The target is Tctex-1 from Oligohymenophorea: MENIEQEVCFQNLKEHVHTLSTQIIQEKIGKKQYNQNEAQNWTNQLCESILKELTKMNKNFKFIVNCLIMQRADCGLNMSGSCFWDNDVDGNVTIKWENQSMIVIINIFACGL

The starting nanobody, numbered sequentially along its chain: EVQLVESGGGLVQPGGSLRLSCAASGFHLSPAFAIGWVRRAPGKGEELVARIILFNGTTYYADSVKGRFTISADISKNTAYLQMNSLRVEDTAVYYCARMYVKSYSDWKYDIWGQGTLVTVSS

In silico complex, binder last:
């Protein structure tokens, strides 16, 4: 499988999806400090941007993108998910990104068409 | 056999111009990455002179080359370029292209390097 555009098994795309998503987070909000009045707009922008780039990269999946932005604090966060799907084709990747003021968690789920 | 191959170096007079090319072989340039040009002059360390983010075309330049160098990429040709104008003697160096990505906040990694092309600027 030489071409990411032709890939039909999400396991083989995870690294590229993770790298692409990390670059998008960095470019969009990497230099920003957490701001309660802007954070919701940033989540919307990240979801939109990541979906746009994922669908350009590969046409063989339906994608779901979920974004969480949390102000850094000494607190806990626990998250889980379960999927009933085709383990040979479908998959997910979680990107954790942080700077000095906030943590961003992106969950991407991909289901084969 | 994954590689980046630079070309276009040579001898040029101060004030002259050169265009460096960086062709990817064995892989496709992907929106997930960036391409950078790093130069190394004798007795000096490495300097990232330019970087282009492939998914959106955003560019970054070292202060030493701003306004004189232009980085670009043509994904359909699997090639990146560095246009170097108004060259100075202090631009003399071996220029390497590299595939780059951000691993974490402000932590850039380089995972594929070219072999380098020599640029000599002398009168």
């Amino acid at each position: 499988m030489e071409n990411i555009e032709q890939e039909v098994c999400f396991q083989n795309l995870k690294e590229h999806v993770h790298t692409l998503s990390t670059q998008i987070i960095q470019e969009k909000i990497g230099k920003k400090q957490y701001n309660q009045n802007e954070a919701q707009n940033w989540t919307n922008q990240l979801c939109e941007s990541i979906l746009k780039e994922l669908t350009k990269m590969n046409k063989n999946f339906k994608f779901i993108v979920n974004c969480l932005i949390m102000q850094r604090a000494d607190c806990g966060l626990n998250m889980s998910g379960s999927c009933f799907w085709d383990n040979d084709v479908d998959g997910n990747v979680t990107i954790k990104w942080e700077n000095q003021s906030m943590i961003v968690i992106i969950n991407i789920f991909a289901c084969g068409l | 056999e994954v590689q980046l191959v630079e070309s276009g170096g040579g001898l040029v007079q101060p004030g002259g111009s050169l265009r460096l090319s960086c062709a990817a072989s064995g892989f496709h340039l992907s929106p997930a990455f960036a391409i950078g040009w790093v130069r190394r002059a004798p007795g000096k360390g490495e300097e990232l002179v330019a970087r282009i983010i492939l998914f959106n075309g955003t560019t970054y330049y070292a202060d030493s080359v701003k306004g004189r160098f232009t980085i670009s990429a043509d994904i359909s040709k699997n090639t990146a370029y560095l246009q170097m104008n108004s060259l100075r003697v202090e631009d003399t160096a071996v220029y390497y292209c590299a595939r780059m990505y951000v691993k974490s906040y402000s932590d850039w990694k380089y995972d594929i390097w070219g072999q380098g092309t020599l640029v000599t600027v002398s009168s």

All structures and binding outcomes here are computed predictions, and none has been measured.

The first mutant, S106D in the binder's CDR3, gave a large predicted gain and was kept. Ser106 had only grazed the target's Gln26, whereas Asp106 hydrogen-bonded to it. The bond came from the binder's backbone, so aspartate may have helped by settling the loop's shape. Elsewhere, binder Phe55 lost its packing on target Leu20.

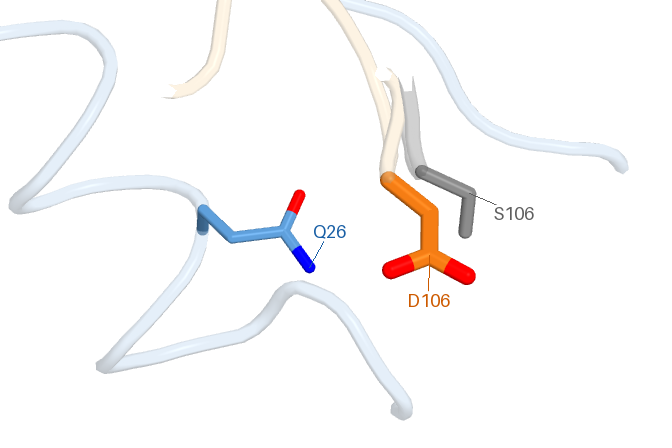
S106D beside target Gln26, with the old side chain in gray, the new one in orange and the target in blue. Throughout, dashed lines are the polar contacts of just the one model drawn; some don't hold up in repeat predictions, and the text doesn't count them.

Combining I53T in CDR2 with Y101I and Y105L in CDR3 brought a large predicted loss. Binder Ile53 had rested against target Gln23 and Glu27, Tyr101 against Thr19, and Tyr105 against Gly30, Trp97 and Asn99. The mutant could not be placed reliably on the target. Removing two aromatic rings may have cost packing surface, but no single replacement could be blamed.

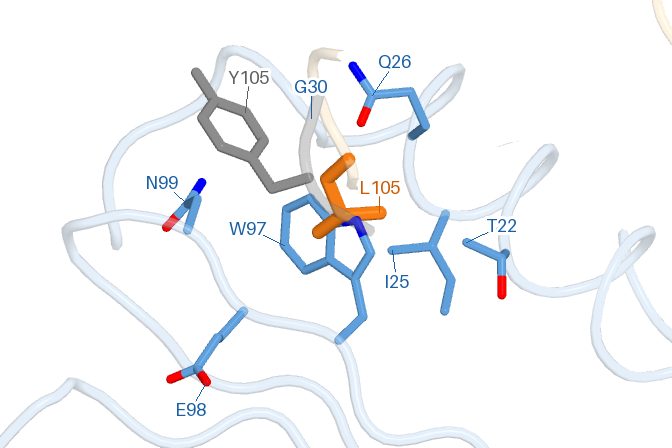
Y105L laid onto the earlier pose, near target Gly30, Trp97 and Asn99.

With P31S in CDR1 and Y101F, the nanobody was much less likely to bind, by the model. Its Pro31 had lightly touched target Leu20 and Glu53, and its Tyr101 had leaned on Thr19. No dependable pose emerged to show whether the proline's rigidity or the tyrosine's hydroxyl was missed.

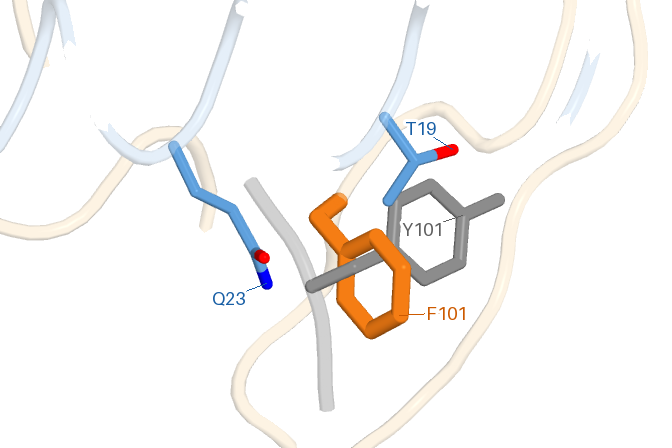
Y101F with target Thr19 and Gln23.

F33Y in CDR1 left predicted binding about the same and was not kept. Both rings packed against target Thr19, and the added hydroxyl found no new partner.

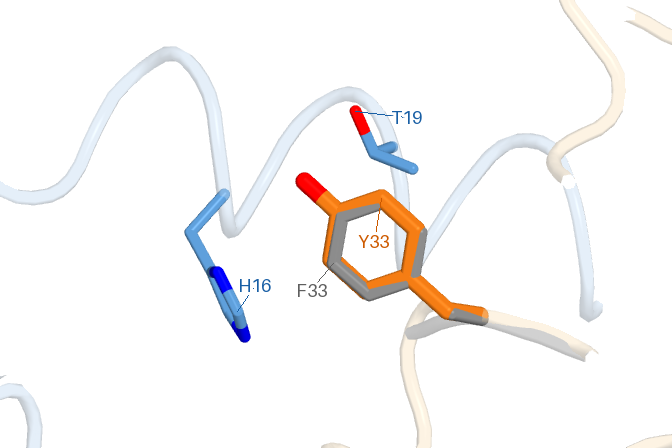
F33Y next to target His16 and Thr19.

Pairing G26D in CDR1 with D106G produced a large predicted loss. Binder Gly26 had brushed target Met1, while the aspartate made no lasting contact. Binder Gly106 gave up the hydrogen bond to target Gln26, and binder Ser30 lost its bond to His16. Glycine has the backbone atoms for such a bond, so its flexibility may have loosened CDR3, although the two replacements were not separated.

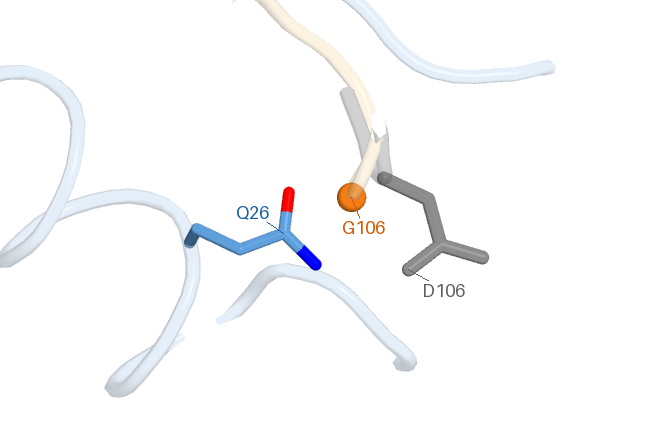
D106G beside target Gln26.

The mutant carrying P31A, F55I and D106W was far less likely to bind, by the model. In the binder's CDR2, Phe55 had covered target Gln23, Ile24, Glu27 and Glu53, all in helices. Shrinking it while altering Pro31 and the hydrogen-bonding Asp106 changed all three loops at once, and without a trustworthy pose the cause stayed unclear.

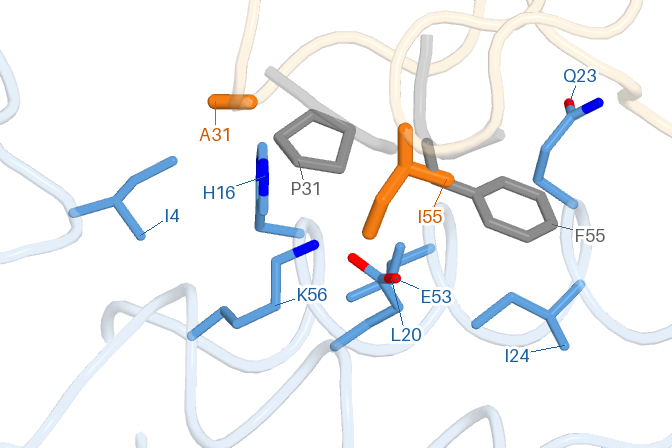
F55I and P31A laid onto the earlier pose, near target Leu20, Gln23, Ile24 and Glu53.

P31M with D106E also came out as a large predicted loss. The binder's light Pro31 contacts and its Asp106 bond to target Gln26 gave way to an uncertain pose. Glutamate preserved the negative charge, so charge at 106 was not enough, at least with methionine replacing the proline.

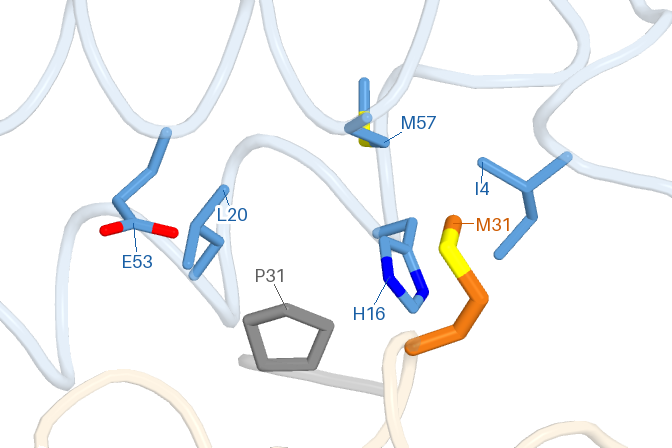
P31M overlaid on the earlier pose, among target Ile4, His16, Leu20, Glu53 and Met57.

A32G in CDR1 together with F55Y gave a predicted gain, and both joined S106D in the best design so far. Binder Ala32 had packed against target His16, Thr19 and Leu20, whereas Gly32 only skimmed that helix. Binder Tyr55 held on to Gln23, Ile24 and Glu53 and traded Glu27 for Leu20, while binder Ile53 also left Glu27.

Farther away, the binder's His28 and Ser104 gained hydrogen bonds to the target backbone at Glu2 and Glu98, respectively, and its Tyr105 reached Lys31. The pair may have let the nanobody sit a little differently, though neither replacement was tested alone.

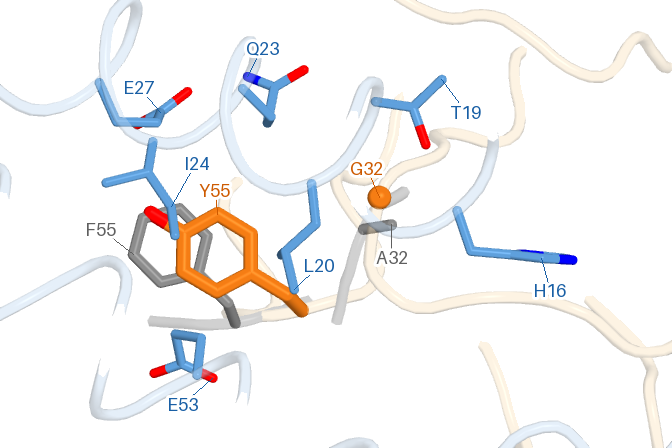
F55Y and A32G with target Thr19, Leu20, Gln23, Ile24 and Glu53.

Next came I53L, Y101R and Y105S, a predicted loss against that design. Binder Leu53 still packed on target Gln23, and Arg101 formed a salt bridge with target Glu15 and a hydrogen bond to Thr19. Ser105 hydrogen-bonded to target Gln26 and Gly30 and still touched Trp97 and Asn99, but lacked the tyrosine's Lys31 packing and backbone bond with Glu98. Binder Pro31 and Thr58 gained contacts too. The new polar bonds, which compete with water, perhaps could not repay the loss of two tyrosines.

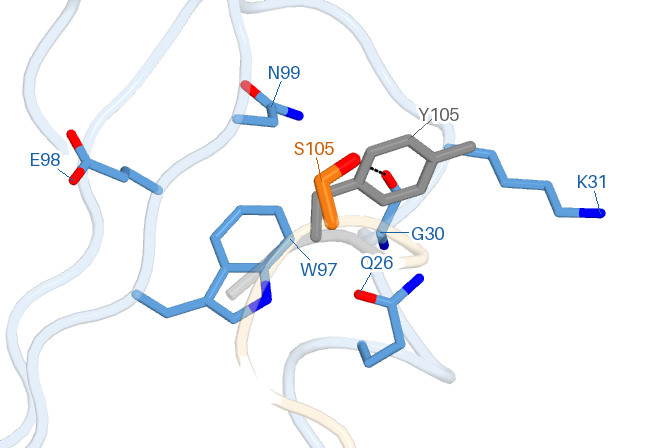
Y105S among target Gln26, Gly30, Lys31, Trp97, Glu98 and Asn99.

N56S and T58S in CDR2, along with S104Y in CDR3, made binding less likely, by the model. Both new serines hydrogen-bonded to target Glu27, which their predecessors had hardly reached. However, binder Tyr104 only brushed Gln26, giving up the serine's packing and hydrogen bond at target Glu98, and binder His28 and Val102 lost packing as well. A small polar side chain may suit that target strand better than a bulky ring.

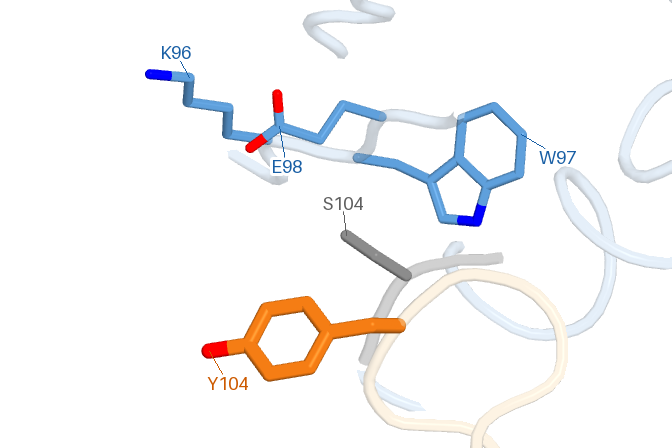
S104Y beside target Lys96, Trp97 and Glu98.

The combination of G32H, S104L and Y105F led to a large predicted loss. It added bulk where binder Gly32 had skimmed the helix and removed the hydroxyls of Ser104 and Tyr105, the residues holding target Glu98. The resulting pose was too uncertain to tell these effects apart.

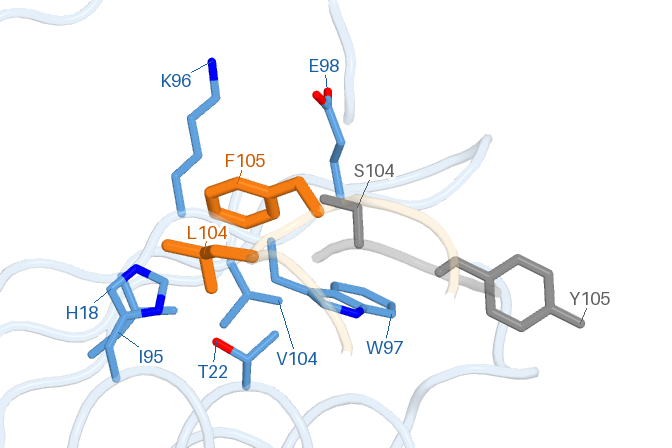
Y105F and S104L laid onto the earlier pose, near target Thr22, Lys96, Trp97 and Glu98.

With F33Y, I53T and Y55I, the nanobody was more likely to bind, by the model, and all three were carried forward. Binder Tyr33 and Thr53 preserved the packing on target Thr19 and Gln23, respectively. Ile55 kept target Ile24 and Glu53 but released Leu20 and Gln23. In CDR3, the Val102 backbone gained a hydrogen bond to target Thr22 and Tyr105 added packing on Gln26, while in CDR1, His28 and Ser30 lost their bonds to target Glu2 and His16.

Smaller CDR2 side chains may have shifted the grip toward CDR3. Thr53 and Ile55 had each appeared in a mutant with a large predicted loss, a reminder that a combination's outcome need not apply to each member.

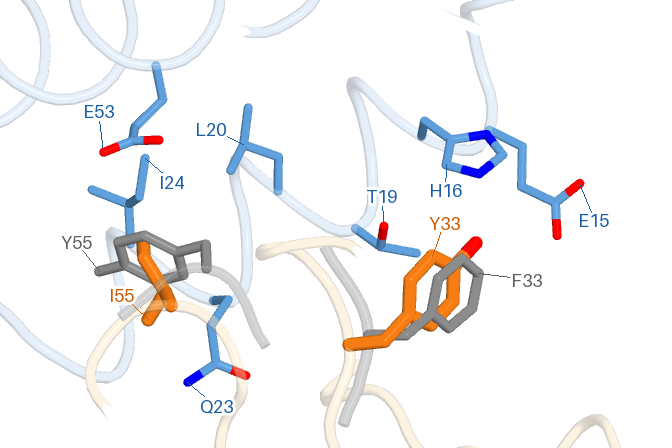
Y55I and F33Y with target Thr19, Leu20, Gln23, Ile24 and Glu53.

H28T in CDR1 plus Y105G showed a large predicted loss relative to this new best design so far. Binder His28 had rested on target Met1, while Tyr105 had spanned Gln26, Gly30, Lys31, Trp97 and Asn99 and bonded backbone to backbone with Glu98. The model found no convincing placement for the mutant.

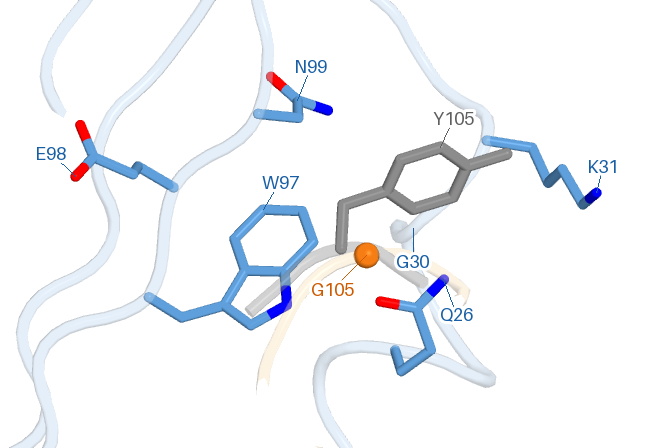
Y105G near target Gln26, Gly30, Lys31 and Trp97.

Y105G alone was likewise much less likely to bind, by the model. Even with binder His28 intact, the pose became unreliable. This pointed to the tyrosine's side chain, lying between the target's helix and strand, as an anchor.

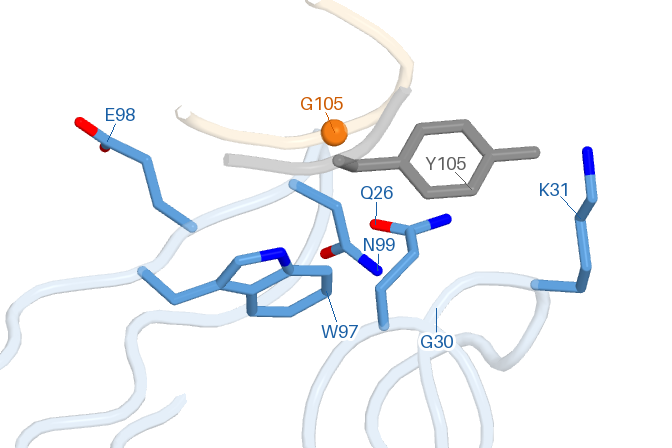
The single replacement Y105G with target Gln26, Trp97, Glu98 and Asn99.

At the same position, Y105W resulted in a large predicted loss. Tryptophan touched the same target residues as tyrosine and kept the Glu98 backbone bond, so local contacts did not explain the drop. Elsewhere, binder Thr53 left target Gln23 and Val102 lost its bond to Thr22, suggesting that the larger ring nudged the nanobody out of place.

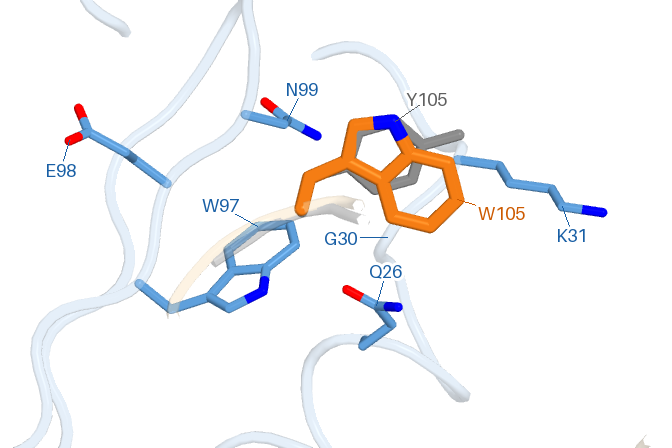
Y105W among target Gln26, Gly30, Lys31, Trp97, Glu98 and Asn99.

G32Y, N56H and K103Y, one in each loop, made binding far less likely, by the model. Binder Gly32 had sat close to target Thr19, Leu20 and Gln23, Asn56 had hydrogen-bonded to Glu27, and Lys103 had grazed Thr22, Lys96 and Trp97. Crowding at position 32 was plausible, but there was no reliable pose to confirm it.

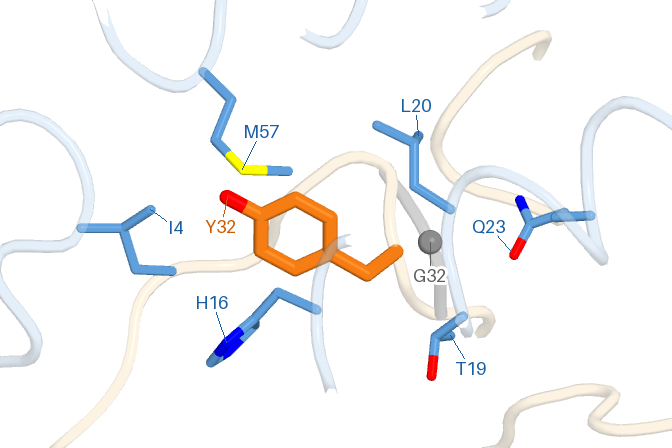
G32Y with target His16, Thr19, Leu20 and Gln23.

The best design overall carried A32G, F33Y, I53T, F55I and S106D, with a confidently modelled interface and a large predicted gain over the start.

Its sequence: EVQLVESGGGLVQPGGSLRLSCAASGFHLSPGYAIGWVRRAPGKGEELVARITLINGTTYYADSVKGRFTISADISKNTAYLQMNSLRVEDTAVYYCARMYVKSYDDWKYDIWGQGTLVTVSS

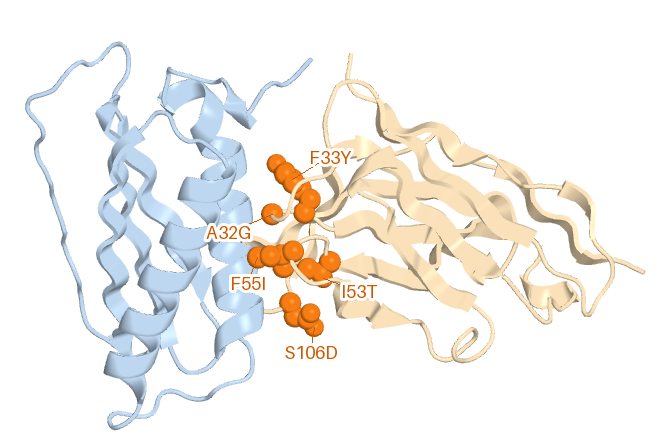
The whole final complex, with the target in pale blue, the binder in pale orange and side chains that differ from the start as orange spheres.

Against Tctex-1, the predictions favored a CDR3 that linked the target helix around Thr22 and Gln26 to the strand at Trp97 and Glu98. The clearest evidence, from single replacements, was for tyrosine at binder position 105 and aspartate at 106. Around them, Val102 gripped the helix, a small polar Ser104 bonded to the strand, and aromatic Tyr101 covered target Thr19.

Support for the other loops came mostly from combinations. The model favored a tiny residue at binder position 32, accepted phenylalanine or tyrosine at 33, and did well with compact Thr53 on target Gln23, hydrophobic Ile55 on Ile24 and polar Asn56 at Glu27. The predictions argued against shrinking or enlarging Tyr105 and, less directly, against bulk at 32 or 104, replacing Pro31 or Tyr101, and accepting new polar contacts at the cost of the hydrogen bonds to the backbone of target Glu98.